# Side-chain chemistry at the interface of a minibinder and a bacterial VOC domain

The target is a bacterial VOC domain-containing protein, possibly a single domain of it, and the binder is a 74-residue minibinder.

Target sequence: MSTAFVKLLVTDLPRSLAFYEALGFERTQSEPPFVRLQWAGAVDVYLVAPPAQLQLEGRRGLGVLVGIRVEGPSGLDELLLRAQAQGAPVEGPAVQPWHTREVVVTDPDGYRLNFIEPA

Starting binder sequence: DDDDDAAADALVTLLFWILLSALDGDGNPISPKDVDVRLYDKDGNSISLNASDAFRFLRSEEAKKLSSFEVSIR

Computed backbone of the complex, before any changes:
Amino acid sequence: MSTAFVKLLVTDLPRSLAFYEALGFERTQSEPPFVRLQWAGAVDVYLVAPPAQLQLEGRRGLGVLVGIRVEGPSGLDELLLRAQAQGAPVEGPAVQPWHTREVVVTDPDGYRLNFIEPA
Amino acid sequence: DDDDDAAADALVTLLFWILLSALDGDGNPISPKDVDVRLYDKDGNSISLNASDAFRFLRSEEAKKLSSFEVSIR
């Protein structure tokens, strides 16, 4: 059971939904304009399309990383392939001094997802 | 009409934040179907919507006519 969730305001809800599903998020509820997604049944993300009057300024996602632990022998490699297939900006894969292997994927609105596995 | 547009824009933004922030008794985002919204235009006409339909209204050109609203949770 998750004790937290993230709400992401997105410019283009159909585009963002397709992006997140292609990465491997599962849609668990879709009541427009809300879409609820889960990673591995645990990490809750809500995509929300705001009205045009709500103007978001600056780079969205700056200063925030959403950390997601991936599991399984090739979980990060398969995630990386899916992100590359989407044409998404990707940082890594990188082995960190704290013994993880990590990929950061940037979504269409600039939100950054940090996928992590043990190295 | 510039003043009317700015007032409507402020109301659209406020209503959106209210609907976005609504939670159920367990602290989870509330289902849009559990929220009732009454919208009033500048001519005195009103319409009643659930939150899902209200979100759709807020993205439409008709939202420029918004004069006031009332929100209730079932």

The site combines strands, which carry target K7, L9, E31, F34, Y46 and V48, with loops that include target F5, P32, P33 and the stretch from A49 to L54. The binder meets it with helix 1, the following loop and helix 2. All structures and outcomes described here are computational predictions and have not been tested experimentally. Each step mutates the parent sequence, meaning the best design so far, and is judged against it.

## Helix 1 and the surrounding fold

Step 1 introduces D9T/F16V/L20E. All told, this variant is predicted to bind far more weakly. In the parent sequence, binder D9 rests against target Q53, binder F16 sits among target L9, V48, P50, P51 and L54, and binder L20 covers target K7, L9 and V48. The variant cannot be placed reliably on the target. Shrinking a ring and putting a charge on a largely nonpolar patch are both plausible costs, but their effects cannot be separated here.

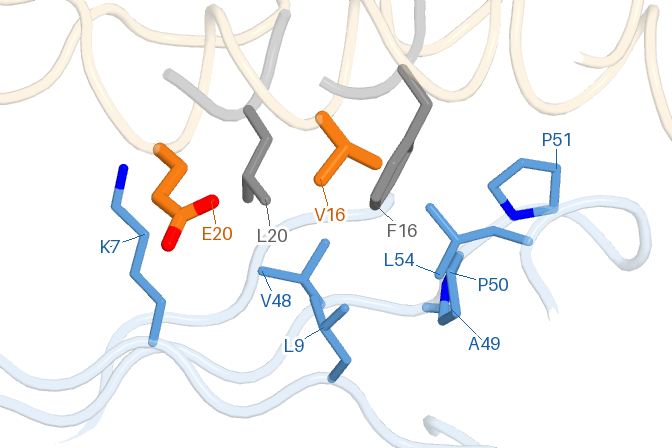
F16V and L20E, laid onto the parent's pose, with old side chains gray, new ones orange, and target K7, L9, V48, P50, P51 and L54 blue. The close-ups each come from a single predicted structure, whose polar contacts are dashed; the text follows the consensus of the predictions, so the two can differ.

Step 2 makes L20Y alone, and the computed call is that binding is sharply down. The leucine's packing and its backbone hydrogen bond to target K7 give way to an uncertain binding mode. The larger ring may be hard to accommodate in this particular sequence.

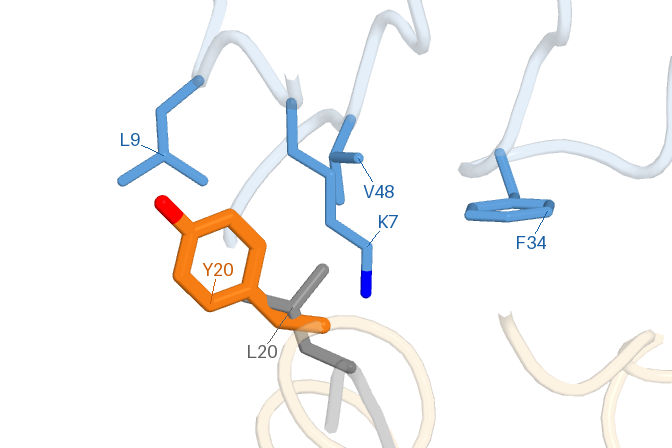
L20Y beside target K7, L9, F34 and V48.

In step 3, the predicted verdict on V12P/P29F/S31N is reduced binding. Binder V12 originally contacts target P51 and Q53, binder P29 lies against target F5, K7 and Y46, and binder S31 grazes target E31. No dependable complex emerges for the variant. Proline tends to disrupt a helix, and removing one can loosen a loop, so either change could contribute.

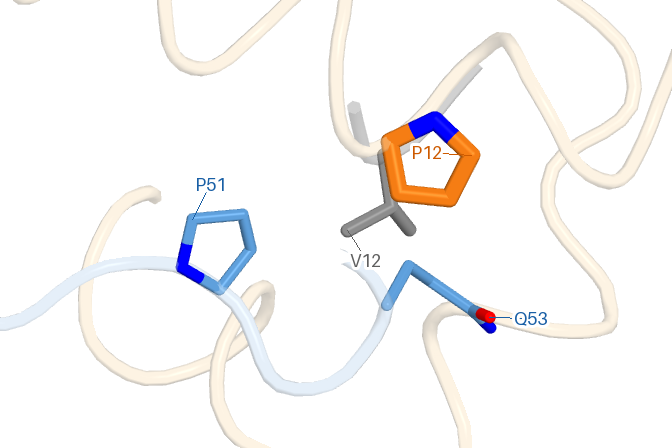
V12P beside target P51 and Q53.

Step 4 combines L20Y/S31N. When it comes to this pair, modelled binding gets worse. The binder's placement is again uncertain, leaving nothing to compare with the old contacts around target K7 and E31. The loss is smaller than with L20Y alone, which suggests that the asparagine partly compensates.

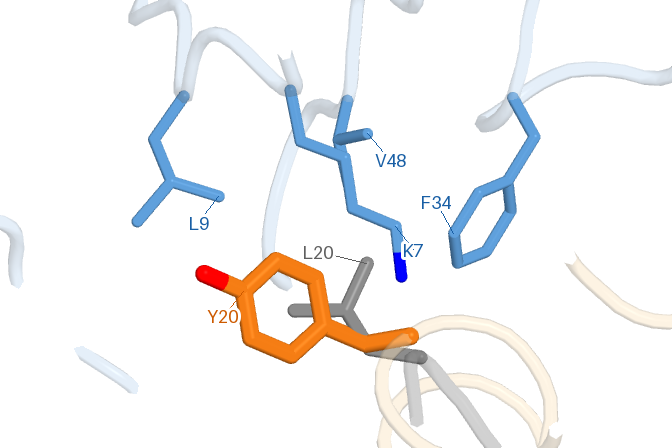
L20Y with target K7, L9, F34 and V48.

Step 5 concerns E61D, and its predicted consequence is that binding worsens greatly. Binder E61 lies in helix 3 and has no persistent contact with the target, yet shortening it leaves the complex poorly defined. The contacts do not explain this result.

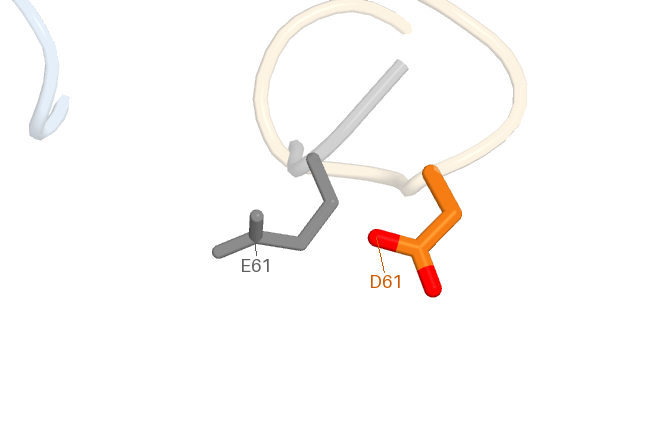
E61D, with no target residue near enough to be drawn.

The F16L variant of step 6 is expected to associate far less readily than the parent sequence. The phenylalanine spans target L9, V48, P50, P51 and L54, whereas the leucine variant has no well-defined position. Hydrophobicity alone appears insufficient, and the patch probably needs the breadth of an aromatic ring. The starting design remains the parent sequence.

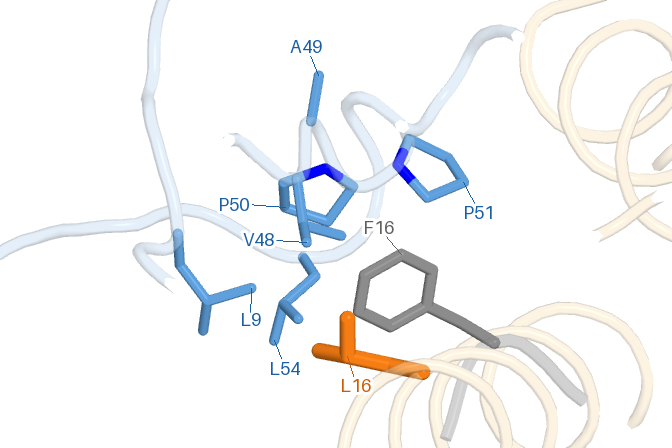
F16L among target L9, V48, A49, P50, P51 and L54.

## Helix 1 and the loop along the target strands

Step 7 introduces L14K/S21N/S31N. All told, the variant is predicted to bind more strongly, and all three mutations are carried forward. Where binder S31 only brushes target E31, the longer N31 reaches target Q29, packing against it and forming a hydrogen bond, as two amides readily can. Binder position 14 makes no lasting contact before or after, and position 21 stays at the fringe of target K7.

Elsewhere, binder F16 and L19 gain contact with target P33, and binder K33 with target E31. Binder V12 loses its packing on target Q53, binder L20 its packing on target K7, and binder R59 its hydrogen bond to the backbone of target P50. The new amide pairing may help, but no single mutation can take the credit.

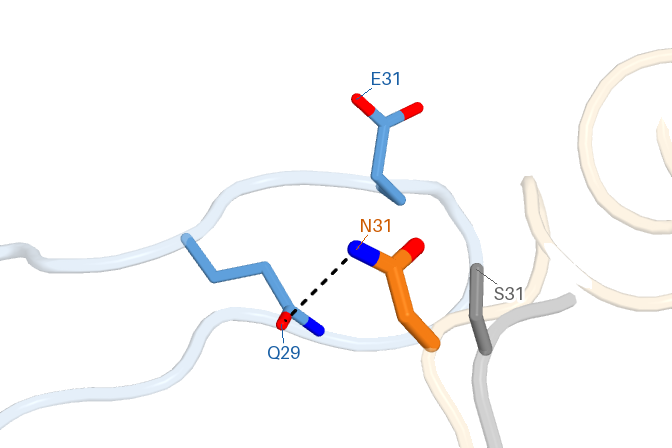
S31N beside target Q29 and E31.

Step 8 makes L20Y in this new background, and the computed call is that binding is up. Binder L20 packs only against target V48 in the parent sequence, while Y20 covers target K7, L9 and V48 and keeps the backbone hydrogen bond to K7. A broad ring suits these aliphatic side chains, including the stem of the lysine. This apparently outweighs losing a hydrogen bond from binder D9 to target Q53 and the contact of binder P29 with target K7, and Y20 is retained.

The variant differs from that of step 4 only by L14K/S21N. One or both therefore seem to make the tyrosine useful, although their own contacts do not show how.

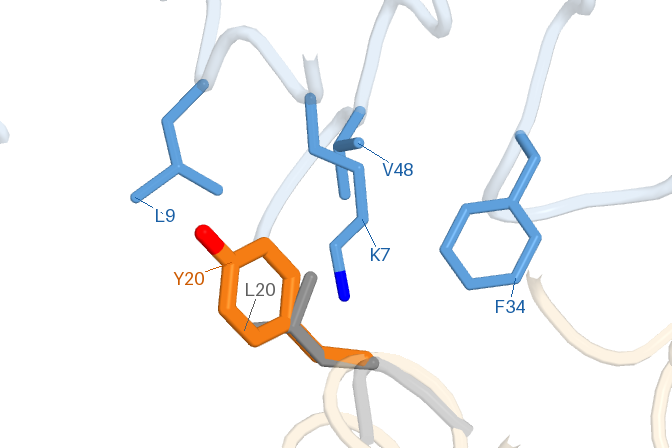
L20Y against target K7, L9, F34 and V48.

In step 9, the predicted verdict on Y20E is greatly reduced binding. With the ring gone from target K7, L9 and V48, the binder has no reliable placement. Glutamate could in principle pair with the lysine, but the cost of burying a charge beside leucine and valine probably dominates, consistent with step 1.

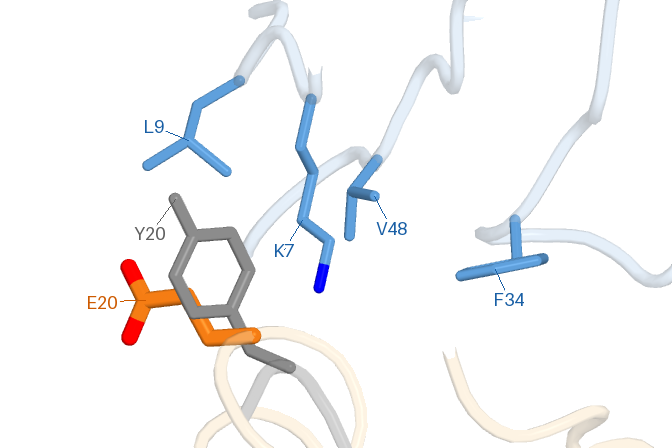
Y20E beside target K7, L9, F34 and V48.

Step 10 moves to the binder loop with N28Q, and modelled binding stays about where it was. Binder N28 skims target F5, and Q28 extends that glancing contact to target D44 and Y46. Such light touches seem to add little, and the mutation is not kept.

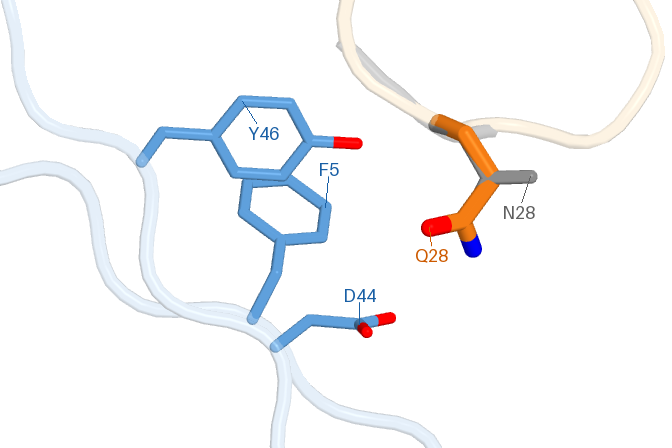
N28Q near target F5, D44 and Y46.

## Across the helices and their connecting loop

Step 11 concerns T13I/S52A/L58I, with the predicted consequence that binding roughly holds. Binder position 13 trades a hydrogen bond to target Q53 for packing. In helix 2, binder A52 lacks the serine's hydrogen bond to target E31, and binder I58 just reaches target Q53. Binder D9, V12 and R59 regain their earlier interactions, while binder F16 and L19 lose target P33. Gains and losses may cancel, and the parent sequence is unchanged.

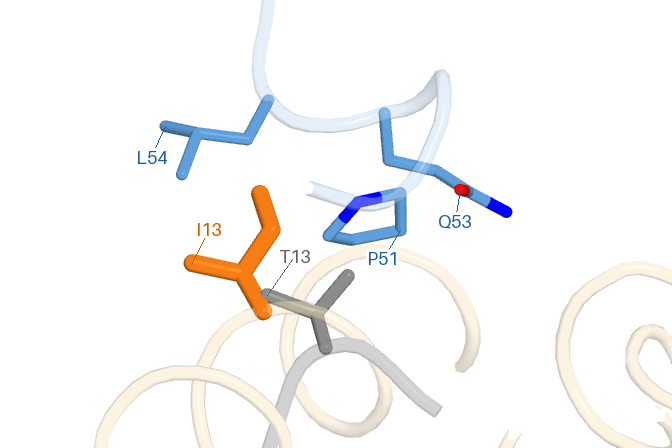
T13I beside target P51, Q53 and L54.

The F16V/L19D/F55A variant of step 12 is expected to associate far less readily. In the parent sequence, binder F16 fills its hydrophobic patch, binder L19 meets target P33 and F34, and binder F55 lies against target P33 and P51. The variant yields no trustworthy arrangement. Removing two rings and adding a charge probably strips away much of the nonpolar interface, though each mutation's share is unknown.

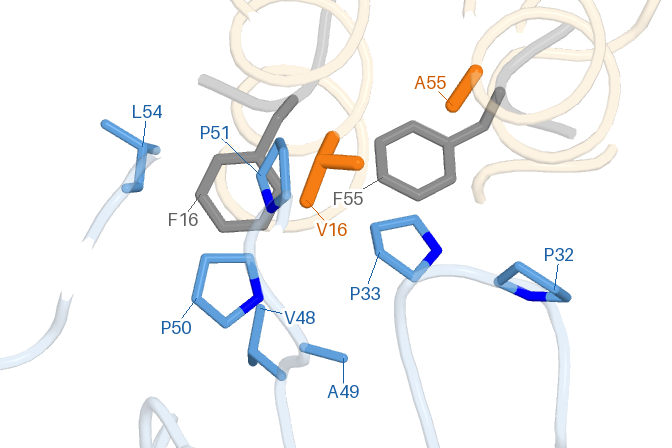
F16V and F55A, laid onto the parent's pose, with target P32, P33, V48, P50, P51 and L54.

Step 13 makes Y20Q. All told, this variant is predicted to bind more weakly. Binder Q20 preserves the backbone hydrogen bond to target K7 but loses the packing on target K7, L9 and V48, while binder P29 regains contact with that lysine. Side-chain coverage thus appears to matter beyond the backbone bond. The loss is milder than with glutamate, which fits an added penalty for negative charge.

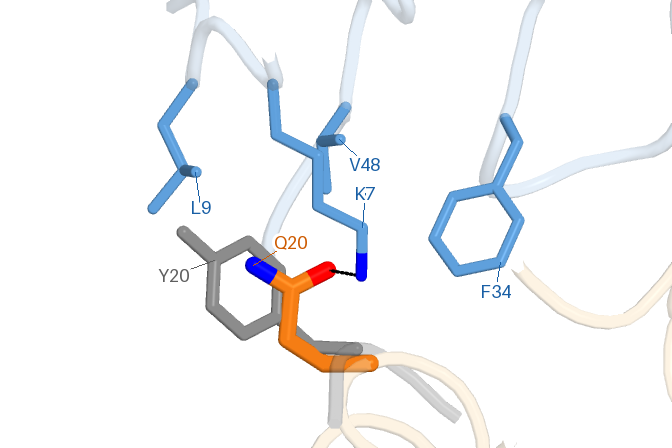
Y20Q beside target K7, L9, F34 and V48.

For P29F in step 14, the computed call is that binding is far down. Binder P29 rests on target F5 and Y46, whereas F29 contacts target K7, F34 and Y46, and binder N31 loses its hydrogen bond to target Q29. The new ring finds partners, so the likelier problem is the loss of a loop shape that proline supports.

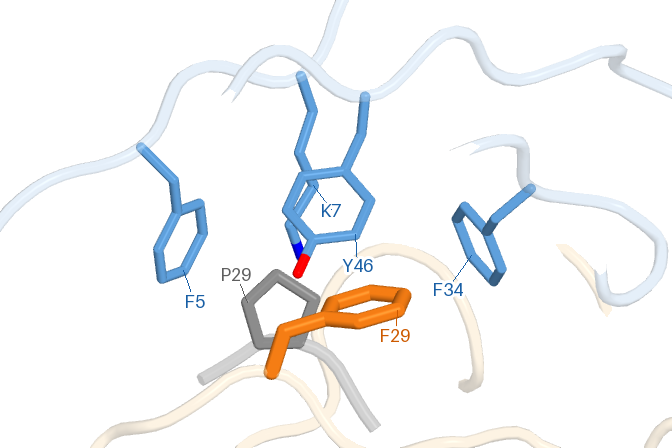
P29F among target F5, K7, F34 and Y46.

In step 15, the predicted verdict on K33F/R56I is reduced binding. Binder F33 still lies against target E31 but cannot form the lysine's salt bridge. Binder R56 packs against target P32, while I56 only grazes target P33, and the contacts of helix 1 also shift. Losing the charge pair is a reasonable explanation, but the arginine may matter too. The parent sequence is still that of step 8.

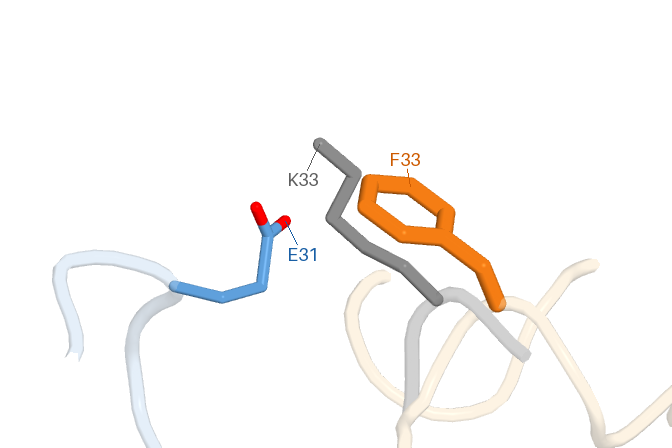
K33F beside target E31.

## Helix 2 and the target's proline pairs

Step 16 introduces F55L/L58I. When it comes to this pair, modelled binding gets better, and both are carried forward. Binder F55 contacts target P33 and P51, while L55 contacts target P33 and F34. Binder I58 takes up target P51, where L58 has no stable partner. Among other shifts, binder Y20 gains a hydrogen bond to the backbone of target K7, binder F16 loses target P33, and the hydrogen bonds to target Q53 rearrange. Two aliphatic residues may fit these loops better than one ring, although neither mutation is tested alone.

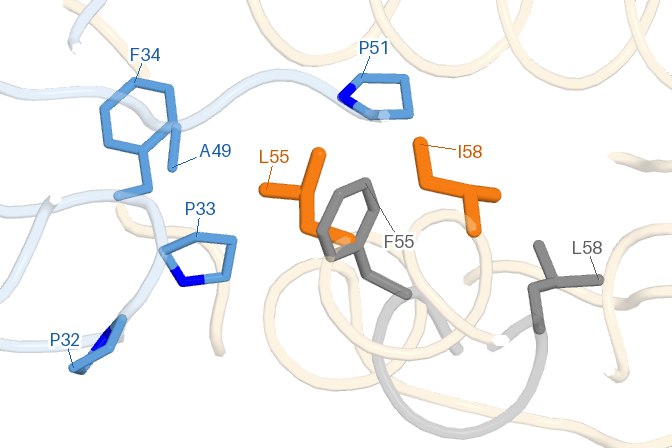
F55L and L58I with target P32, P33, F34, A49 and P51.

Step 17 concerns S52A, and its predicted consequence is that binding improves, so it is kept. Binder S52 both hydrogen-bonds to and packs against target E31, and A52 keeps only the packing. That bond may scarcely repay the cost of removing water from the hydroxyl, and alanine also favors a helix. The same mutation is part of the neutral step 11, where its companions or the different background may mask a benefit.

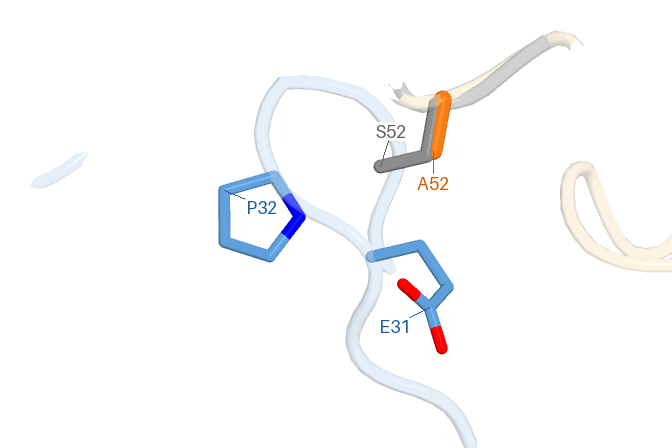
S52A beside target E31 and P32.

## The interface as a whole

The best design carries L14K/L20Y/S21N/S31N/S52A/F55L/L58I and is predicted to bind far better than the starting design, with a confidently modelled interface.

Final binder sequence: DDDDDAAADALVTKLFWILYNALDGDGNPINPKDVDVRLYDKDGNSISLNAADALRFIRSEEAKKLSSFEVSIR

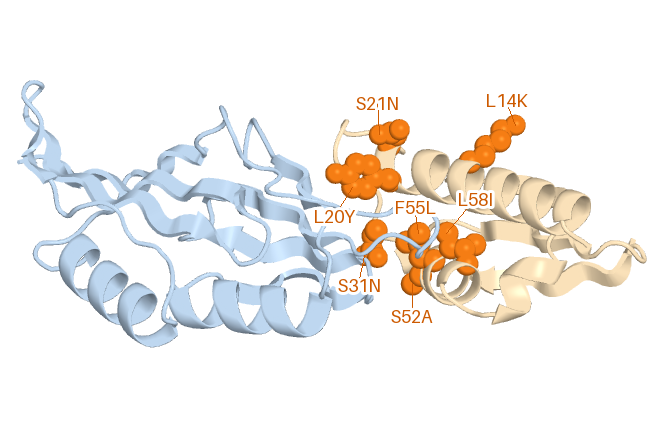
The whole final complex, with the target pale blue, the binder pale orange and side chains that differ from the start as orange spheres.

The predictions favor two aromatic residues on helix 1: phenylalanine at binder position 16, between target L9, V48 and the P50 to L54 loop, and tyrosine at position 20, over target K7, L9 and V48. The tyrosine helps only in designs that also carry L14K/S21N/S31N. Binder D9, V12 and W17 extend this face toward target P51, Q53 and L54.

In the binder loop, the favored designs have proline at 29 against target F5 and Y46, asparagine at 31 beside target Q29, and lysine at 33 paired with target E31. On helix 2 they have a small alanine at 52 and aliphatic residues at 55 and 58, while binder R56 and R59 hydrogen-bond to the backbone of target P32 and P50, respectively. The evidence for binder positions 33, 55, 56 and 58 comes only from combined mutations.

The predictions argue against shrinking binder F16, putting glutamate or glutamine at position 20, replacing binder P29 with a bulky ring, and assuming that a conservative change away from the interface, such as E61D, is harmless.